Student: The target is thioredoxin from Staphylococcus haemolyticus.

Target sequence: MAIVKVTDSNFDENIQSGVKLVDFWATWCGPCKMIAPVLEELAGDYDGKADILKLDVDENPSTAAKFEVMSIPTLIVFKDGEPVDKVVGFQPKENLAEVLDKHL

Starting nanobody sequence: EVQVVESGGGLVQPGGSLRLSCAASGFSLSNDRVIIGWYRQAPGNQHERVAIILPDGSAHYPDSVKGRFTISRDNAKNTGYLQMNSLKSEDTAVYYCATGYYNDYTVEIDYWGQGTQVTVSS

The predicted pose of the binder on its target:
Amino acid sequence: MAIVKVTDSNFDENIQSGVKLVDFWATWCGPCKMIAPVLEELAGDYDGKADILKLDVDENPSTAAKFEVMSIPTLIVFKDGEPVDKVVGFQPKENLAEVLDKHL
Amino acid sequence: EVQVVESGGGLVQPGGSLRLSCAASGFSLSNDRVIIGWYRQAPGNQHERVAIILPDGSAHYPDSVKGRFTISRDNAKNTGYLQMNSLKSEDTAVYYCATGYYNDYTVEIDYWGQGTQVTVSS
Repeated sequence: MAIVKVTDSNFDENIQSGVKLVDFWATWCGPCKMIAPVLEELAGDYDGKADILKLDVDENPSTAAKFEVMSIPTLIVFKDGEPVDKVVGFQPKENLAEVLDKHL
Repeated sequence: EVQVVESGGGLVQPGGSLRLSCAASGFSLSNDRVIIGWYRQAPGNQHERVAIILPDGSAHYPDSVKGRFTISRDNAKNTGYLQMNSLKSEDTAVYYCATGYYNDYTVEIDYWGQGTQVTVSS
């Protein structure tokens, strides 16, 4: 399943149910570009179990400010609309998988 | 102690210009991992980034200010700048200079100034 882009206007409805990993990123962020292929693999591995979403913090400042994202990439796990875990910075796929598995 | 202090805010008419300064102390802008950003917050709104300059000199802006604002840095004076042109009433806000570090795993904003008021009003 492809990574789904979310925005300030549709964020709440996209995290309302299930397990969601949201990637807070920006186009100028080098480490954000390095984690992108890791997240593509993760999305494939977790198809049907968890959804991988992305939010550009420059285009969507309200949501970024709501979750106080001051470092990027920041990955927040939502379960049924509630933030339940957070990872800051580049991580290998194995670490992100462990984080997701805790909430499935 | 790491500090940044903004100056240059004020009252300006629509279409006018202002140049904000960000004086850094406790660290060097010559460091090849230091970033400078400018943020703003209007009453009732969340803060938003209006500019960032990376150690390689590249600058990035959101669409709302692109073409009107220019960020720069003078490493010898340990000072960052935000040139704001063609100002509009919606640019009225408190402007904050922020600094942080770019590394292999993350881009972080660690230190913020106290802010300087910019008011665009006829």

Tutor: The structures and binding effects here are all model predictions, so experiments might show something different.

Student: What does the binder mutation H60A, in CDR2, do in the first trial?

Tutor: It ranks lower than the start, which remains the running best. Alanine still touches the target's W28, as histidine does, but probably offers that large ring less surface. Elsewhere, the binder's Y102 loses contact with the target's P31.

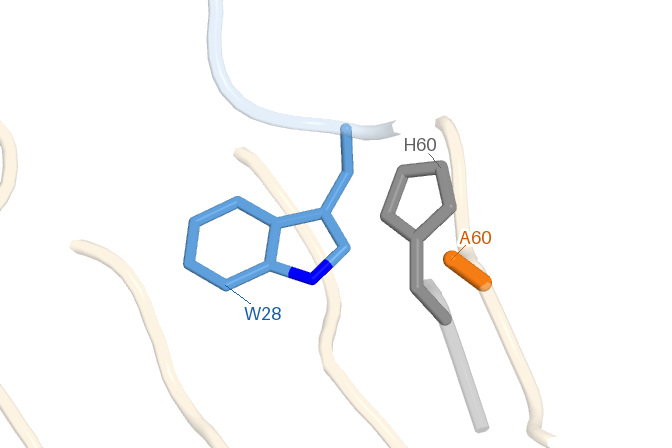
H60A beside the target's W28, with the old side chain gray, the new one orange and target residues blue. In every panel, a dashed line is a polar contact in that particular model; the text goes by what most predictions agree on, which may be fewer bonds.

Student: What about H60W together with E108R in CDR3?

Tutor: The predicted effect is positive, and both mutations enter the running best. Tryptophan keeps the contact with the target's W28, reaches its D58 and hydrogen-bonds to its T27. Arginine lies against the target's S71, as glutamate does, but reverses the charge. This trial alone cannot divide the credit.

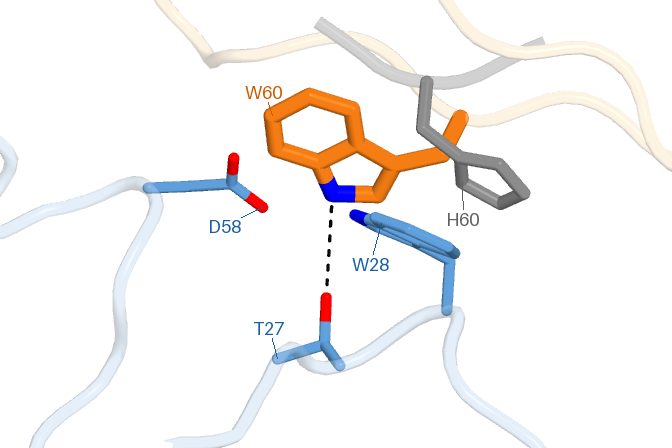
H60W with the target's T27, W28 and D58.

Student: How does R108Q fare?

Tutor: The modelled interface deteriorates, so arginine stays. Glutamine keeps touching the target's S71 and even adds a hydrogen bond to it, while the binder's Y102 comes away from the target's P31. The new bond apparently does not make up for losing arginine's charge or reach.

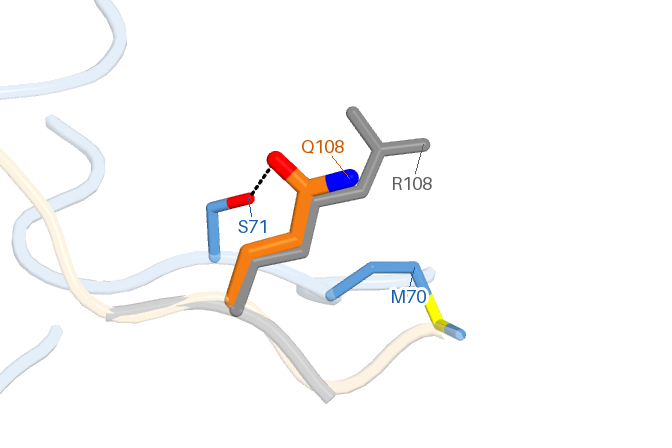
R108Q near the target's M70 and S71.

Student: And W60H, which restores the original histidine?

Tutor: It ranks about the same, and the running best keeps tryptophan. Histidine holds on to the target's W28 but gives up T27 and D58, while the binder's framework residues Q46 and R49 gain contacts that may compensate. Since this variant differs from the start only by E108R, arginine seems to supply most of the earlier gain.

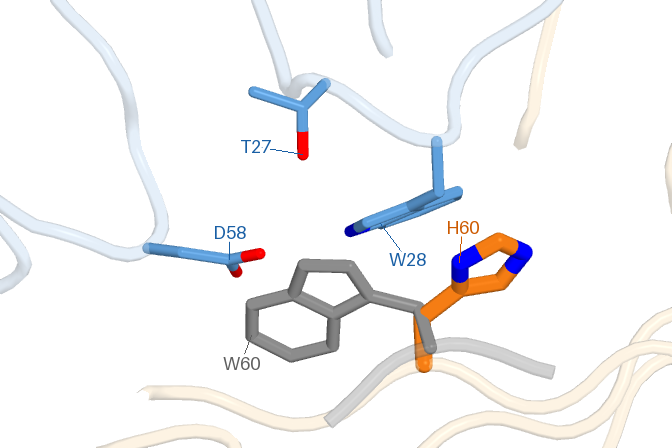
W60H with the target's T27, W28 and D58.

Student: What happens with the other reversal, R108E?

Tutor: The predicted effect is negative, and it is dropped. Like glutamine, glutamate hydrogen-bonds to the target's S71, and again the binder's Y102 loses the target's P31. Both a neutral and an acidic replacement fall short, suggesting a preference for a long, positive side chain, although no salt bridge appears to explain it.

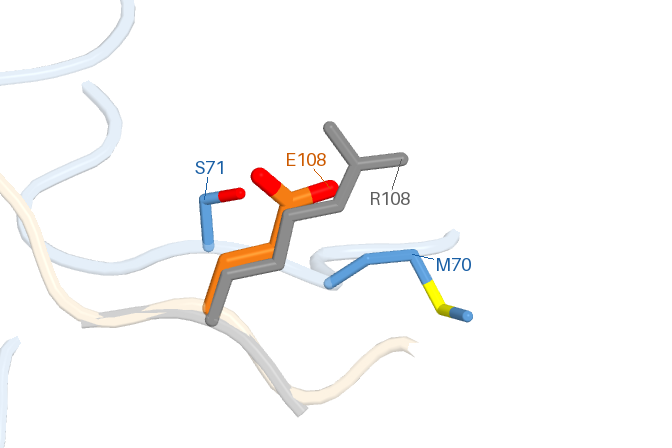
R108E near the target's M70 and S71.

Student: What does Y105L do in CDR3?

Tutor: The design ranks lower, so tyrosine stays. Leucine preserves both the backbone hydrogen bond with the target's F90 and the packing against it, though the binder's Y102 slips off the target's P31. Tyrosine's ring or its hydroxyl could matter, but these contacts do not say which.

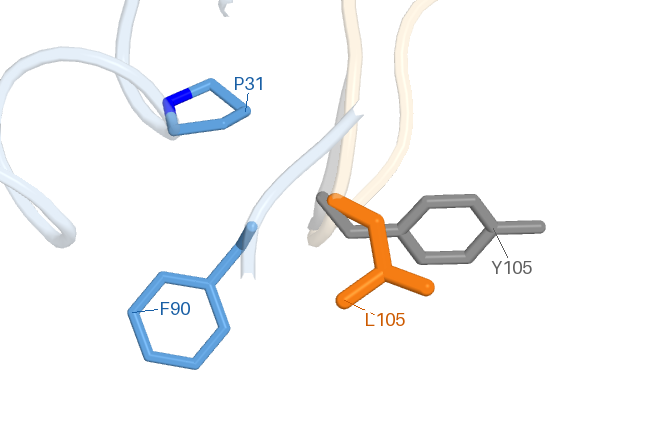
Y105L beside the target's P31 and F90.

Student: And Y105F, which removes only the hydroxyl?

Tutor: Here too the modelled interface deteriorates, and the mutation is discarded. The contacts with the target's F90 persist, but farther away the binder's R49 loses its salt bridge to the target's D58, and the binder's W60 loses the target's T27 and D58. New framework contacts with the target's E59 and T27 suggest a shifted pose. An aromatic ring alone seems insufficient at 105.

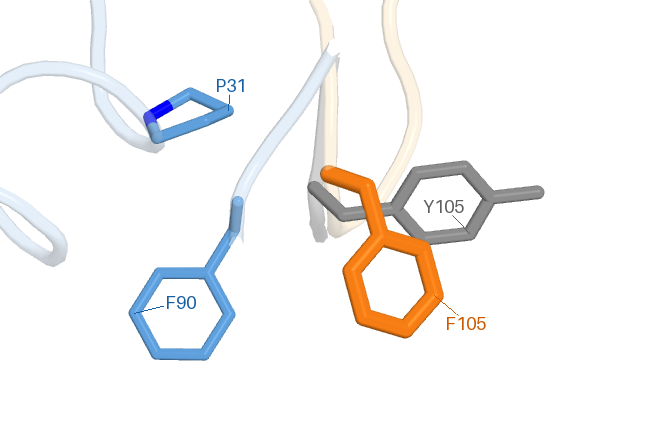
Y105F beside the target's P31 and F90.

Student: What comes of pairing I52L in CDR2 with V107S in CDR3?

Tutor: The predicted effect is strongly negative, and neither is kept. In the running best, I52 rests on the target's W28, while the binder's V107 sits against the target's W28 and P31 and forms a backbone hydrogen bond with its I72. The mutant cannot be placed reliably on the target, so its contacts are unknown. A small polar serine may suit that hydrophobic patch poorly, or leucine's different branching may spoil the fit, and the two effects cannot be separated.

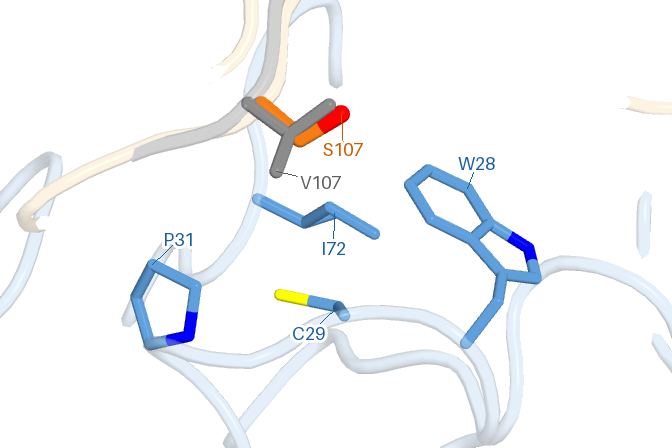
V107S among the target's W28, C29, P31 and I72.

Student: How about Y102I in CDR3?

Tutor: The modelled interface improves, and I102 joins the running best. Both side chains touch the target's P31, so the contacts leave the gain unexplained. A compact aliphatic group may simply sit more comfortably against the proline ring.

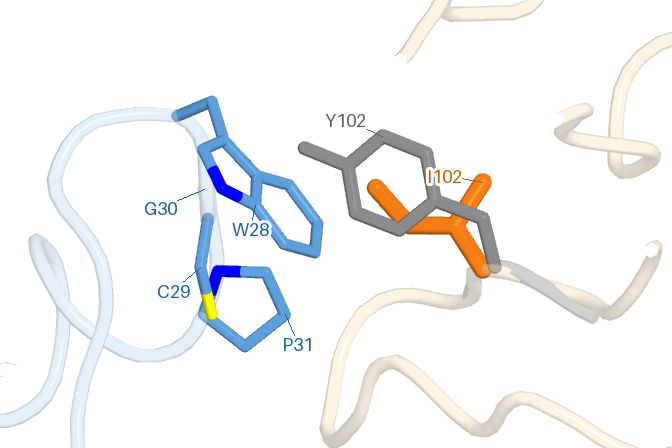
Y102I with the target's W28, C29, G30 and P31.

Student: What is the effect of S30N in CDR1?

Tutor: The predicted effect is neutral, and serine stays. Neither residue makes a lasting contact with the target, which probably explains why exchanging these small polar side chains matters little.

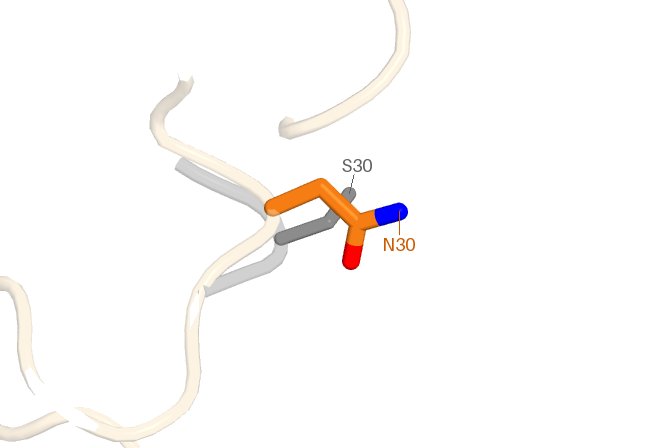
S30N, with no target residue close enough to be drawn.

Student: What about W60H combined with N103G in CDR3?

Tutor: That pair ranks far lower and is rejected. Histidine touches the target's W28 and D58 without the hydrogen bond to its T27, and glycine, like asparagine, only grazes the target's P31. The wider interface rearranges: the binder's R49 leaves the target's W28, and the binder's V107 leaves the target's P31, while other contacts form. Glycine might loosen CDR3, but its share of the loss is not isolated.

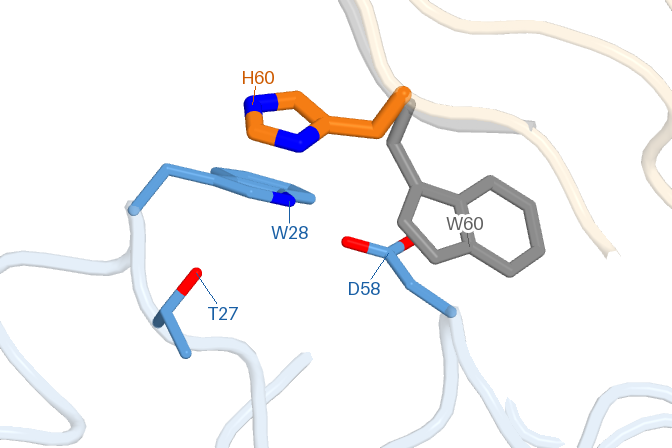
W60H with the target's T27, W28 and D58, the old binder laid onto the new pose.

Student: What does T106V do in CDR3?

Tutor: It ranks higher and is carried forward. Threonine hydrogen-bonds to the backbone of the target's I72, whereas valine gives up that bond and nestles against the target's G89. The two have nearly the same shape, with a methyl replacing a hydroxyl, so this spot appears to favor nonpolar packing over the polar bond.

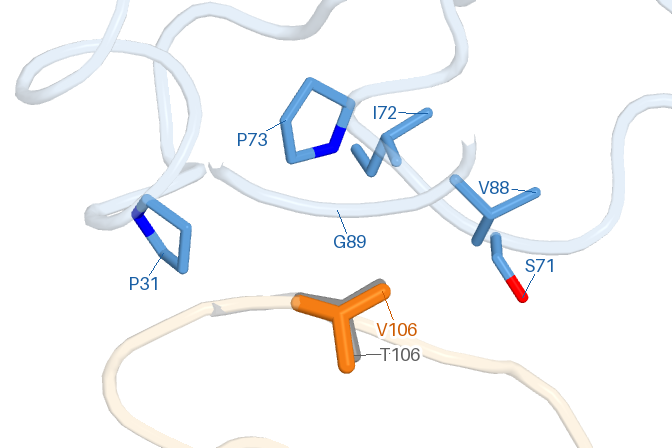
T106V among the target's P31, S71, I72, P73, V88 and G89.

Student: And D104W, in the same loop?

Tutor: Its predicted effect is negative, so aspartate remains. Aspartate only brushes the target's P31 and M34, while tryptophan settles against its F90. However, the binder's W60 loses its hydrogen bond to the target's T27, and the binder's V107 and Q46 lose the target's C29 and S62, respectively. Making room for the bulky ring may disturb the fit elsewhere.

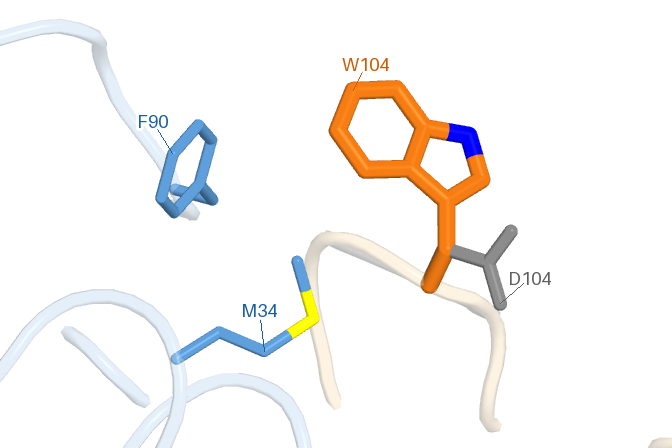
D104W near the target's M34 and F90.

Student: How does Y105Q compare with the running best?

Tutor: The modelled interface holds about level, and tyrosine is retained. Glutamine keeps the backbone hydrogen bond and the packing with the target's F90, so a ring seems unnecessary. Unlike leucine and phenylalanine, it shares a polar tip with tyrosine. That may matter, though those earlier trials lack I102 and V106.

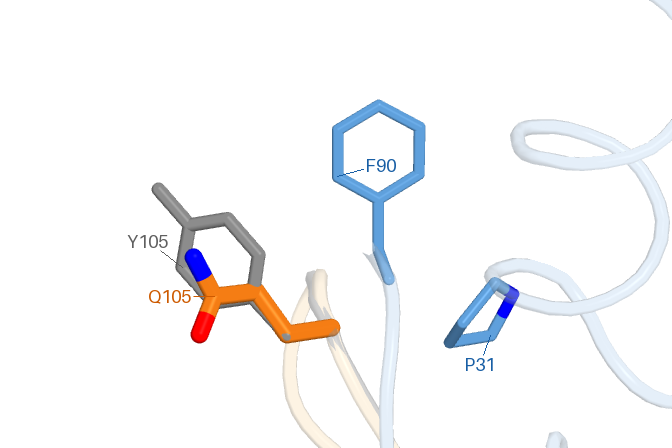
Y105Q beside the target's P31 and F90.

Student: What does W60H do alone, now that the binder has I102 and V106?

Tutor: This time it ranks lower, and tryptophan stays. Histidine again keeps the target's W28 and loses T27 and D58, but now the binder's V107 also parts from the target's C29 and P31. A mutation that is neutral in one design can be costly in another, perhaps because the altered CDR3 relies more on support from W60.

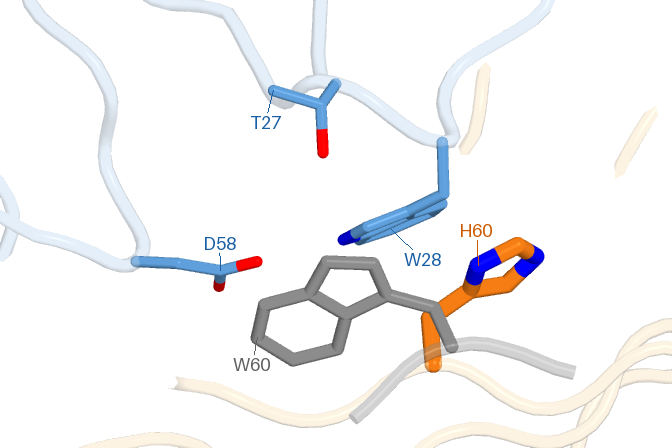
W60H with the target's T27, W28 and D58.

Student: And Y105T?

Tutor: The ranking is essentially unchanged, so the running best stands. Threonine maintains the backbone hydrogen bond and the contact with the target's F90. Every residue tried here keeps that bond, but only the polar replacements match tyrosine, with the same caution about differing backgrounds.

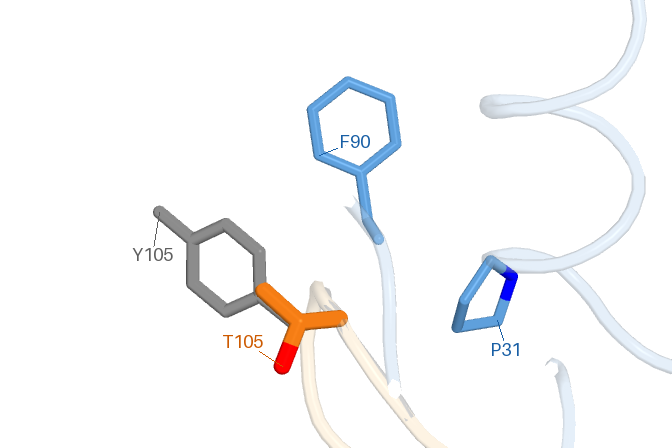
Y105T beside the target's P31 and F90.

Student: Which design is best overall?

Tutor: The one carrying H60W, Y102I, T106V and E108R. It ranks far higher than the start, and its interface is predicted with confidence.

Final sequence: EVQVVESGGGLVQPGGSLRLSCAASGFSLSNDRVIIGWYRQAPGNQHERVAIILPDGSAWYPDSVKGRFTISRDNAKNTGYLQMNSLKSEDTAVYYCATGYINDYVVRIDYWGQGTQVTVSS

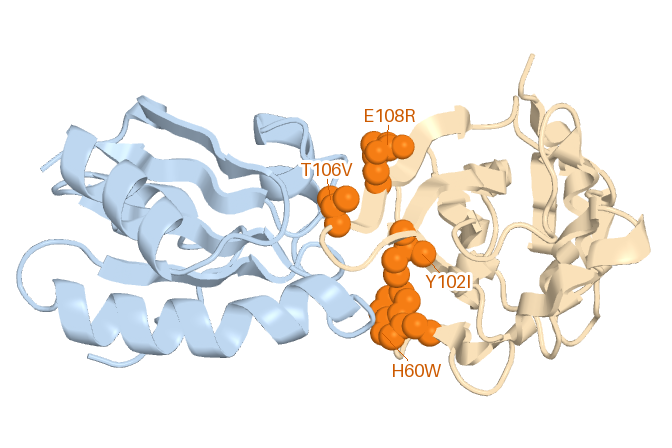
The whole final complex, with the target pale blue, the binder pale orange and the side chains that differ from the start as orange spheres.

Student: What does this target want from a binder?

Tutor: The predictions favor a CDR3 that pairs backbone to backbone with the target, with binder positions 105, 107 and 109 bonding to the target's F90, I72 and M70, respectively. They also favor surrounding the target's W28 with the binder's R49, I52, W60 and V107. R49 adds a salt bridge to the target's D58, and W60 a hydrogen bond to the target's T27.

Within CDR3, the preferred side chains are compact and hydrophobic at 102 and 106, although the contact of I102 with the target's P31 is not a steady feature of the final model. Arginine is favored at 108, and tyrosine, glutamine or threonine serves at 105.

The predictions argue against shrinking binder position 60, placing leucine or phenylalanine at 105, or putting tryptophan at 104, and strongly against the pairs I52L with V107S and W60H with N103G. An added hydrogen bond or aromatic contact does not by itself promise better predicted binding, so weigh each against what happens across the rest of the interface.